# Fitting a minibinder to Pseudomonas glutamate 5-kinase

How does a small helical protein cover greasy side chains while accommodating the charges around them? That is the problem at this site on Pseudomonas glutamate 5-kinase, where hydrophobic residues on helices and strands lie among acidic and basic neighbors. The structures and binding effects described here come from computation, and none has been measured in a laboratory.

The target sequence, possibly one domain of the enzyme: MGMRDDIQSELAEAFDDDLADAVSQVTGSYTGPGVFDPLTETTTAETIVYTGRGVISGFKVERIDGANIKSGDARCVILSNEISAVPDVGHRFSADGTNYTVHSVSPDPAGATYQLHLRRA

The starting binder, 83 residues long: MKYKEFLKELKEILKDFNDKNAKKQSERLKKLLEKYKDEEALKVFETYKNVLEAFLYSKKGNEEGLIEILKIFKEFKDEVKSQ

Co-folded model of the target and the binder:
Amino acid sequence: MGMRDDIQSELAEAFDDDLADAVSQVTGSYTGPGVFDPLTETTTAETIVYTGRGVISGFKVERIDGANIKSGDARCVILSNEISAVPDVGHRFSADGTNYTVHSVSPDPAGATYQLHLRRA
Amino acid sequence: MKYKEFLKELKEILKDFNDKNAKKQSERLKKLLEKYKDEEALKVFETYKNVLEAFLYSKKGNEEGLIEILKIFKEFKDEVKSQ
């Protein structure tokens, strides 16, 4: 078992125990590639949904500048092995009844987590 | 294999982190980081730091102690990257 797997195992245990009060269920979604039907001349695309859990937090007031970090922006840290799709800029994302758009995604150097910057939809 | 020992020790330090132990756990963390000053340790610590930072701003945890952990991380990252 490699470094990534070991880190993910330990963090998952923490999500279940020490950090549980800060962990929320999350849902991300995006529009998949379109499929053109030449008979009807229409393109249809499915909504792809992925679920998981993550730590949702805000930014300190001092960091909110109205440009890079806006009021209502959120941060979310997710274990990369607990979700079925890779989060990306523009995905819809919901947690705790709040809807966001993924503004940016930063993987950690070990590849164990995604750190998301979320902007309210 | 050294990252496994680091991960185990880091987990124990951070698991027992609270208001009563903040100074003690910060000193333990500094000693651990002197022992394992390498890129593997940095990767492990950065992942935990990101989780703890999110936890700090989610309304849980000891803000002063977690701020100290973030400061320790910044200094450690600078030291490792300057080698």

The binder meets the target mainly through its first and third helices. Each variant changes several binder residues in the incumbent, the best design so far, and replaces it only if favored.

## Glutamate 53 to leucine, isoleucine 67 to leucine

Glu53, on helix 3, forms a salt bridge with target Arg75, while Ile67, on helix 4, has no lasting contact. Can leucine serve at both?

Prediction: The calculation disfavors this variant. Leu53 finds no steady partner and Leu67 only grazes target Lys60. The lost charge pair is the likeliest cost.

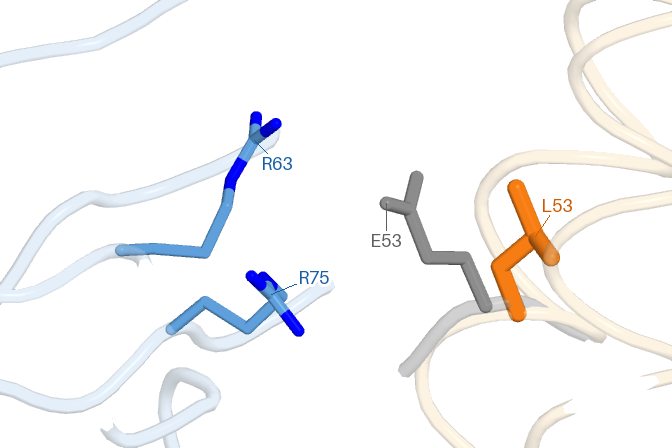
Glutamate 53 to leucine near target Arg63 and Arg75, with the old side chain gray, the new one orange and target residues blue. In every panel, a dashed line is a polar contact in that particular model; only those that persist from model to model count as bonds in the text.

## Lysine 4 to glutamate, lysine 15 to leucine, valine 51 to leucine, alanine 54 to proline

On helix 1, Lys4 brushes target Asp6 and Lys15 rests on Asp18. On helix 3, Val51 and Ala54 meet target Leu11 and Val55, respectively. What does a greasier face do?

Prediction: It is strongly disfavored. Leu51 reaches target Leu11, Phe15, Leu19 and Val77, but Pro54 leaves Val55 and binder Tyr3 loses its hydrogen bonds. Proline, unable to donate a backbone hydrogen bond, may distort the helix.

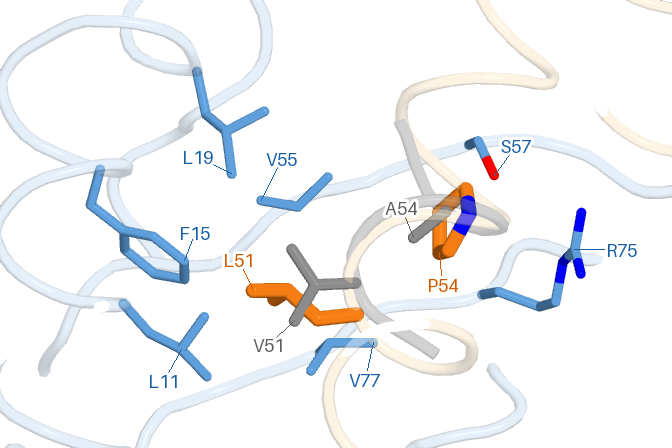
Valine 51 to leucine and alanine 54 to proline, near target Leu11, Phe15 and Val55.

## Valine 44 to alanine, valine 51 to alanine, glutamate 63 to leucine

Val44 lies against target Met3 and Ile7, Val51 against Leu11, and Glu63 just reaches Lys60. Can the valines shrink?

Prediction: The variant is heavily disfavored, with no reliable binding arrangement. Trimming both valines probably leaves the target's hydrophobic residues poorly covered.

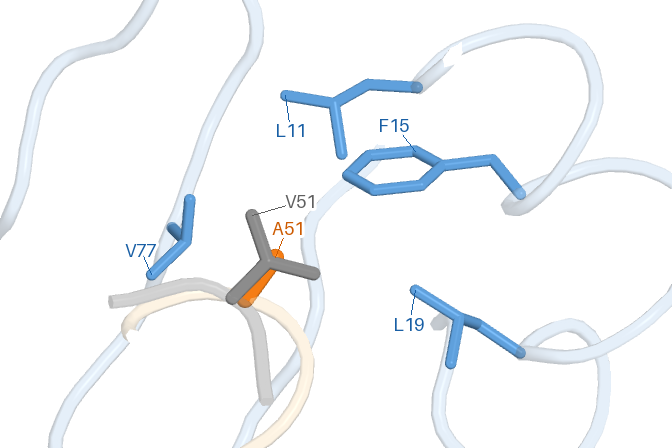
Valine 51 to alanine beside target Leu11, Phe15, Leu19 and Val77.

## Tyrosine 48 to asparagine, phenylalanine 55 to alanine, lysine 60 to serine

Tyr48 covers target Leu11, and Phe55 covers Leu19 and Ala22. The binder's Lys60, in a loop, has no steady partner. How much do the rings matter?

Prediction: The calculation strongly disfavors the variant and cannot place it with confidence. Removing both rings likely sacrifices too much nonpolar surface.

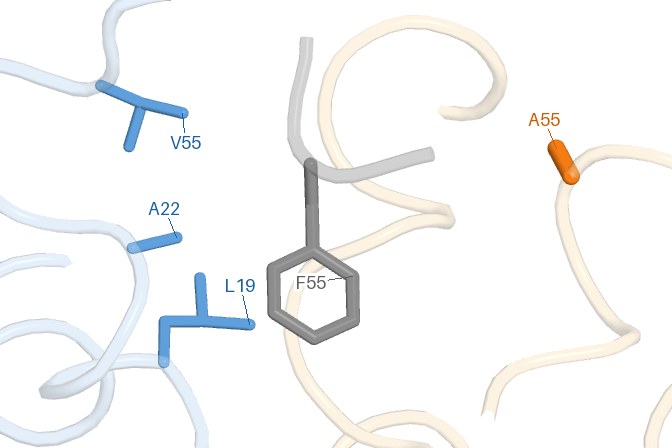
Phenylalanine 55 to alanine, overlaid on the incumbent's pose, near target Leu19, Ala22 and Val55.

## Valine 51 to tyrosine, lysine 60 to glutamate

Val51 touches target Leu11, while binder Lys60 stays clear of the target. Is there room for a ring at 51?

Prediction: This pair is strongly disfavored, and its placement is uncertain. Tyrosine may be too bulky, though the added negative charge could also count.

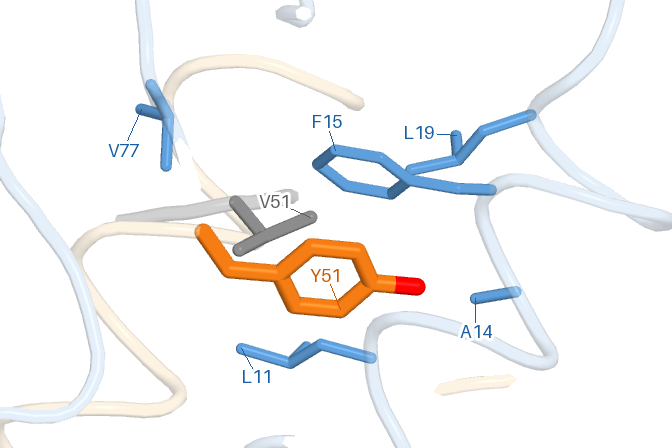
Valine 51 to tyrosine near target Leu11, Phe15 and Leu19.

## Glutamate 46 to lysine, valine 51 to leucine

Glu46 leans on target Pro109, and Val51 on Leu11. What about a smaller step up in size, paired with a charge reversal?

Prediction: The result is heavily disfavored, with no dependable docking. Smaller and larger replacements at 51 have all fared badly, suggesting a close fit for valine, although none comes alone.

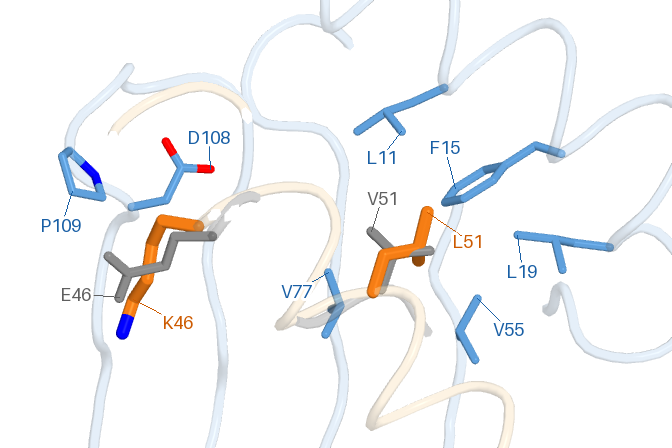
Valine 51 to leucine and glutamate 46 to lysine, near target Leu11 and Pro109.

## Phenylalanine 55 to glutamine, tyrosine 57 to glutamate

Phe55 sits on target Leu19 and Ala22, and Tyr57 on Lys60. Can polar side chains do these jobs?

Prediction: The variant is disfavored by the calculation. Both replacements keep those partners and Glu53 gains a salt bridge to target Arg63, but binder Ser58 leaves target Ser57. Glutamine is probably a poorer cover for leucine than a ring is.

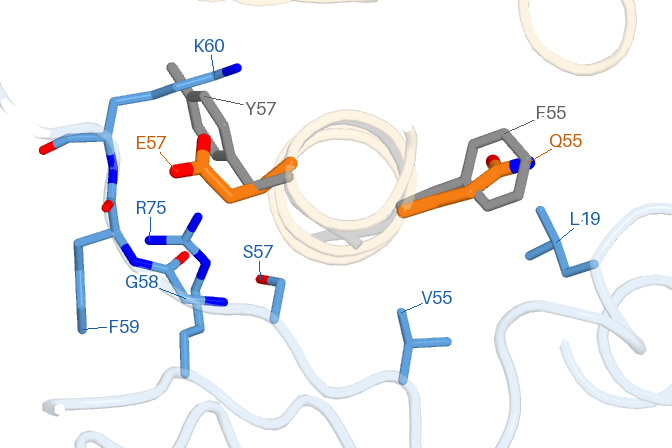
Tyrosine 57 to glutamate and phenylalanine 55 to glutamine, near target Lys60 and Leu19.

## Lysine 4 to asparagine, threonine 47 to lysine, glutamate 53 to glutamine

Lys4 skims target Asp6. Thr47 touches Ile7 and hydrogen-bonds to Asp108, while Glu53 pairs with Arg75. Could lysine make use of Asp108?

Prediction: The calculation strongly disfavors this set and finds no convincing pose. Lysine may be too long for the spot, and neutral Gln53 cannot form a salt bridge.

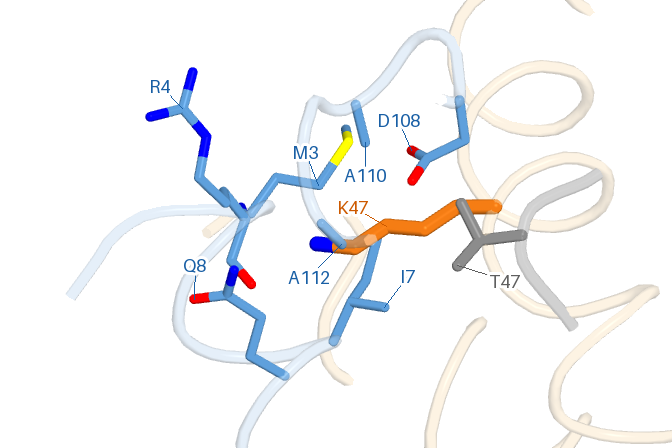
Threonine 47 to lysine, overlaid on the incumbent's pose, near target Ile7 and Asp108.

## Valine 44 to isoleucine, tyrosine 57 to isoleucine

Val44 contacts target Met3 and Ile7, and Tyr57 contacts Lys60. How does isoleucine suit these two settings?

Prediction: The pair is favored and becomes the incumbent. Ile44 keeps both partners, Ile57 touches target Ser57 as well as Lys60, and binder Leu7 now reaches target Ile7, though Ser58 loses its contact. Snugger packing at either position could explain the gain.

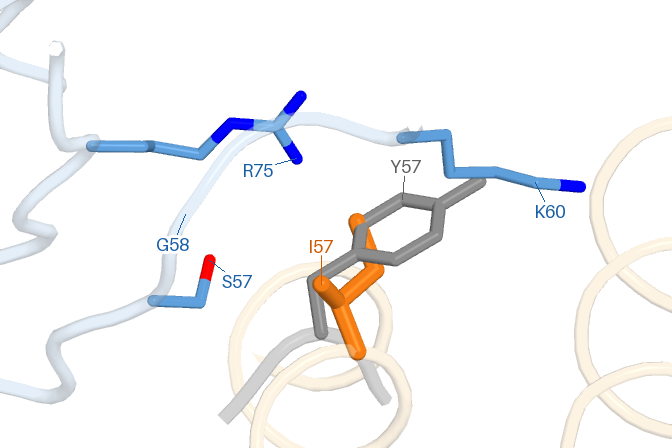
Tyrosine 57 to isoleucine beside target Ser57, Gly58, Lys60 and Arg75.

## Lysine 43 to leucine, asparagine 50 to glutamate, phenylalanine 55 to tyrosine, glutamate 63 to asparagine

Lys43 spans target Met3 and Pro109, Asn50 meets Gln115, Phe55 covers Leu19 and Ala22, and Glu63 grazes Lys60. Does reworking these contacts help?

Prediction: The combination is disfavored. Tyr55 and Asn63 gain hydrogen bonds to target Asp21 and Lys60, respectively, yet Leu43 misses Met3. That loss, or the new charge at 50, may outweigh them.

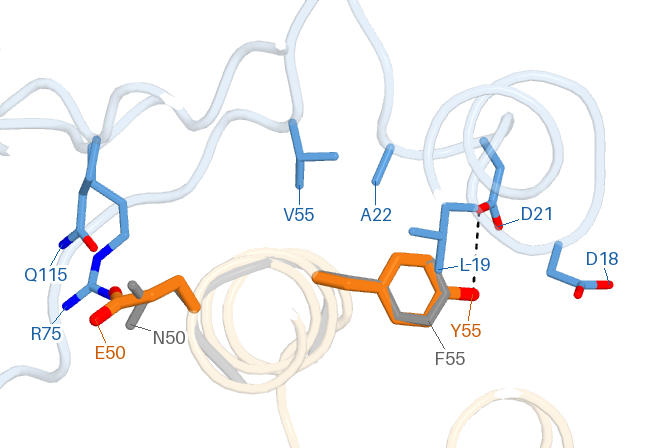
Phenylalanine 55 to tyrosine and asparagine 50 to glutamate, near target Asp21 and Gln115.

## Isoleucine 44 to leucine, alanine 54 to tyrosine

Ile44 rests on target Met3 and Ile7, and Ala54 on Val55. Will the target's strands accept a large neighbor?

Prediction: The variant is strongly disfavored. Leu44 keeps its partners, but Tyr54 lies across target Arg75, Cys76 and Val77, while binder Glu53 and Ile57 lose packing. The ring probably props the helix away from the strands.

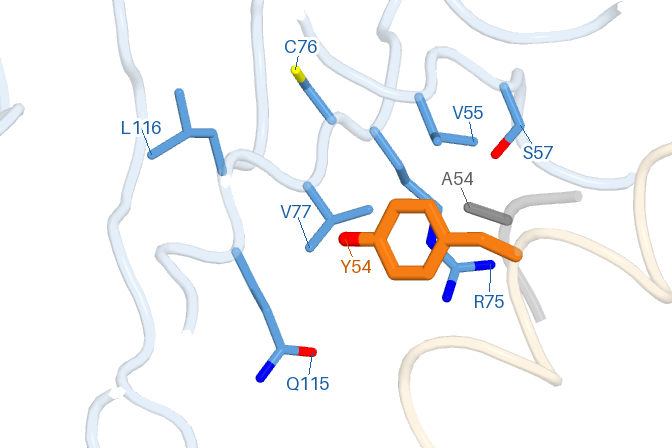
Alanine 54 to tyrosine near target Val55, Arg75, Cys76 and Val77.

## Tyrosine 3 to isoleucine, alanine 54 to serine, phenylalanine 55 to leucine

Tyr3, on helix 1, packs against target Met3 and Asp6, hydrogen-bonding to the former's backbone and to the latter. Ala54 meets Val55, and Phe55 meets Leu19 and Ala22. Are the aromatics replaceable?

Prediction: The calculation heavily disfavors these changes. Ile3 retains only packing on Met3, Ser54 stays on Val55, and Leu55 loses Ala22. Binder Val51 also leaves target Leu11, suggesting a broadly loosened fit.

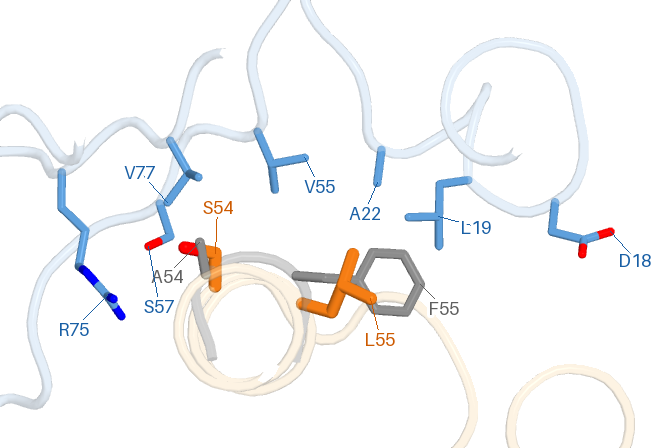
Alanine 54 to serine and phenylalanine 55 to leucine, near target Leu19, Ala22 and Val55.

## Alanine 54 to threonine, phenylalanine 55 to tyrosine, isoleucine 69 to leucine

Ala54 touches target Val55, Phe55 touches Leu19 and Ala22, and Ile69 lies away from the interface. What do two added hydroxyls bring?

Prediction: This variant is favored and takes over as incumbent. Thr54 packs against target Val55, Ile56, Ser57 and Arg75, hydrogen-bonding to the last. Tyr55 keeps its packing and adds a hydrogen bond to Asp21, while Leu69 makes no contact. Threonine plausibly fills space that serine cannot, without tyrosine's bulk. Tyr55 also appears in a disfavored variant, so its own contribution is uncertain.

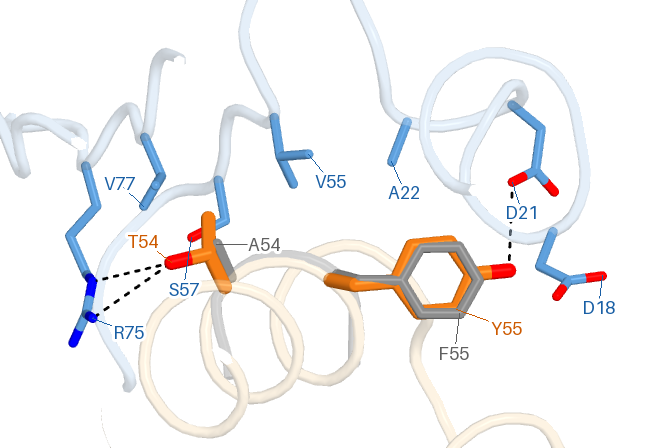
Alanine 54 to threonine and phenylalanine 55 to tyrosine, near target Asp21, Val55 and Arg75.

## Glutamate 53 to aspartate, serine 58 to isoleucine

Glu53 both packs against and pairs with target Arg75, and Ser58 again touches target Ser57. Do a shorter acid and a bulkier end to the helix fit?

Prediction: They are strongly disfavored. Asp53 keeps the salt bridge without the packing, and Ile58 adds target Ala22. A bridge the incumbent makes between binder Glu63 and target Lys60 disappears. Crowding at 58 or shorter reach at 53 may be responsible.

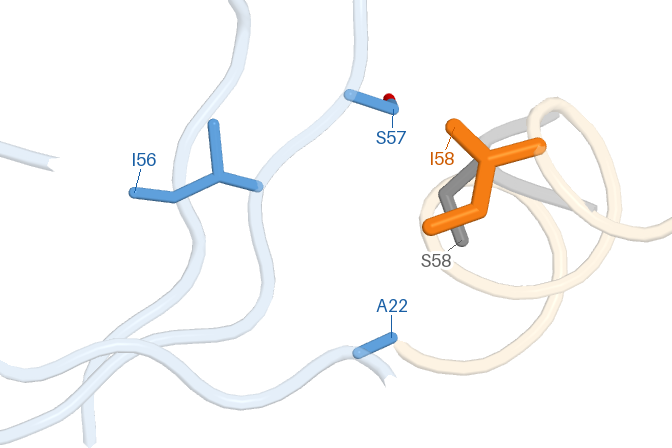
Serine 58 to isoleucine beside target Ala22, Ile56 and Ser57.

## Tyrosine 3 to leucine, lysine 11 to alanine, glutamate 63 to leucine

Tyr3 hydrogen-bonds to target Met3 and Asp6. Lys11 forms salt bridges with Glu10 and Glu13, and Glu63 with Lys60. Can nonpolar residues stand in?

Prediction: The calculation strongly disfavors the swap. All three replacements make only glancing contact, so the likely cost is polar bonds surrendered with nothing in return.

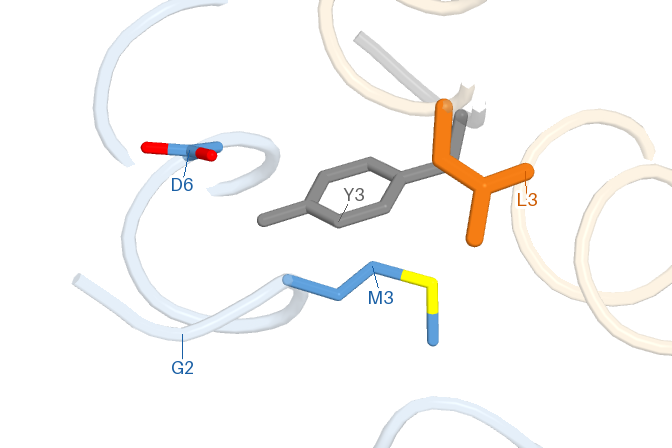
Tyrosine 3 to leucine near target Gly2, Met3 and Asp6.

## Tyrosine 3 to valine, lysine 59 to tyrosine

Tyr3 engages target Met3 and Asp6. Lys59, in the loop after helix 3, holds Asp21 through a salt bridge and a backbone hydrogen bond. How does this exchange fare?

Prediction: It is heavily disfavored. Val3 merely packs on Met3, and Tyr59 hydrogen-bonds to Asp21 without a charge pair. Both ends of the interface appear to lose polar support.

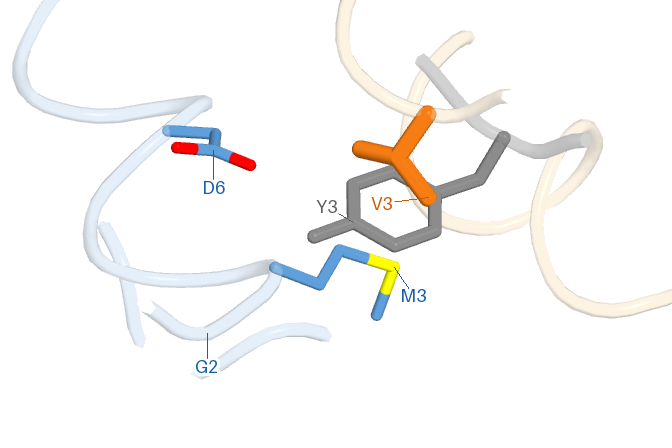
Tyrosine 3 to valine near target Gly2, Met3 and Asp6.

## Tyrosine 3 to phenylalanine, lysine 43 to arginine, serine 58 to lysine

Tyr3 bonds to target Met3 and Asp6, Lys43 touches Met3 and Pro109, and Ser58 touches Ser57. Is the ring alone enough at position 3?

Prediction: The variant is strongly disfavored by the calculation. Phe3 packs but cannot make tyrosine's hydrogen bonds, and Arg43 misses Met3. Lys58 gains hydrogen bonds and a salt bridge to target Asp96, yet binder Ile44 and Thr47 both leave target Ile7. The missing hydroxyl may matter, or the long lysine may shift the helix.

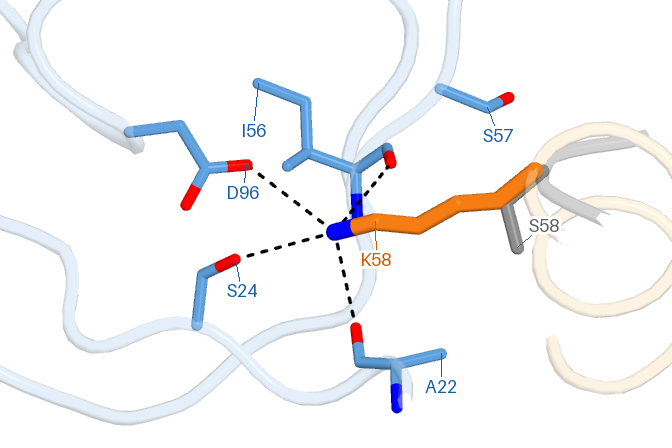
Serine 58 to lysine near target Ala22, Ser24, Ile56 and Asp96.

## Methionine 1 to serine, alanine 22 to valine, threonine 47 to serine, leucine 56 to phenylalanine

Of these binder residues, only Thr47 steadily contacts the target, packing on Ile7 and Asp108 and hydrogen-bonding to the latter. Can it spare its methyl group?

Prediction: The calculation favors this variant, making it the incumbent. Ser47 keeps only the hydrogen bond, and the other three stay off the target. Binder Lys43 gains target Ala110, and Val51 gains Phe15. The helix may settle closer, but the contacts do not reveal which change helps.

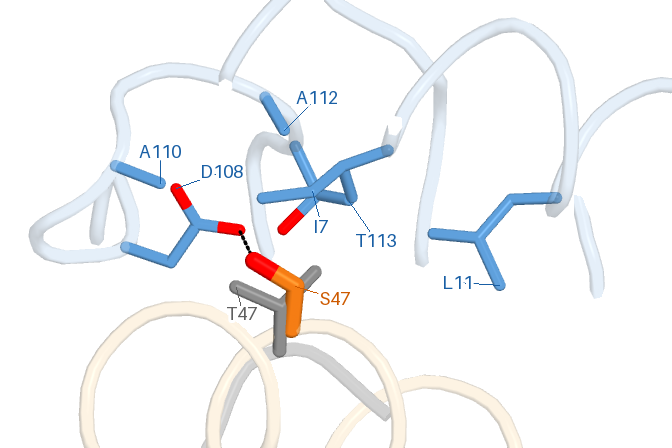
Threonine 47 to serine near target Ile7, Asp108 and Ala110.

## What the predictions favor

This last incumbent is the best design overall, strongly favored over the start and with a confidently predicted interface.

Its sequence: SKYKEFLKELKEILKDFNDKNVKKQSERLKKLLEKYKDEEALKIFESYKNVLETYFISKKGNEEGLIELLKIFKEFKDEVKSQ

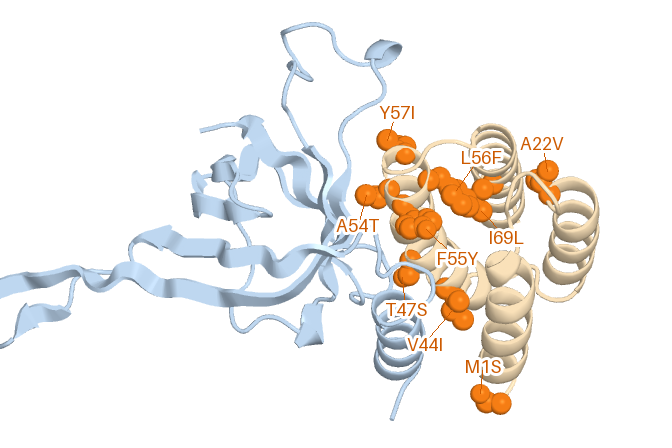
The final complex, with the target pale blue, the binder pale orange and side chains that differ from the start as orange spheres.

Because changes come in groups, these preferences are inferences. The predictions favor a closely fitted hydrophobic center on binder helix 3: isoleucine at 44 against target Met3 and Ile7, valine at 51 against Leu11 and Phe15, and rings at 48 and 55 over Leu11 and Leu19. Along the target's strands, they favor threonine at 54, isoleucine at 57 and a small serine at 58.

Around that center, they favor matched polar partners: binder Tyr3 for target Met3's backbone and Asp6, Lys11 for Glu10 and Glu13, a small hydroxyl at 47 for Asp108, Glu53 for Arg75, and Tyr55 and Lys59 for Asp21.

They disfavor variants that replace Tyr3 or Glu53, resize Val51, drop the ring at 55, put proline or tyrosine at 54, or add bulk at 47 or 58. Extra contacts at one position are a poor trade when established ones come apart elsewhere.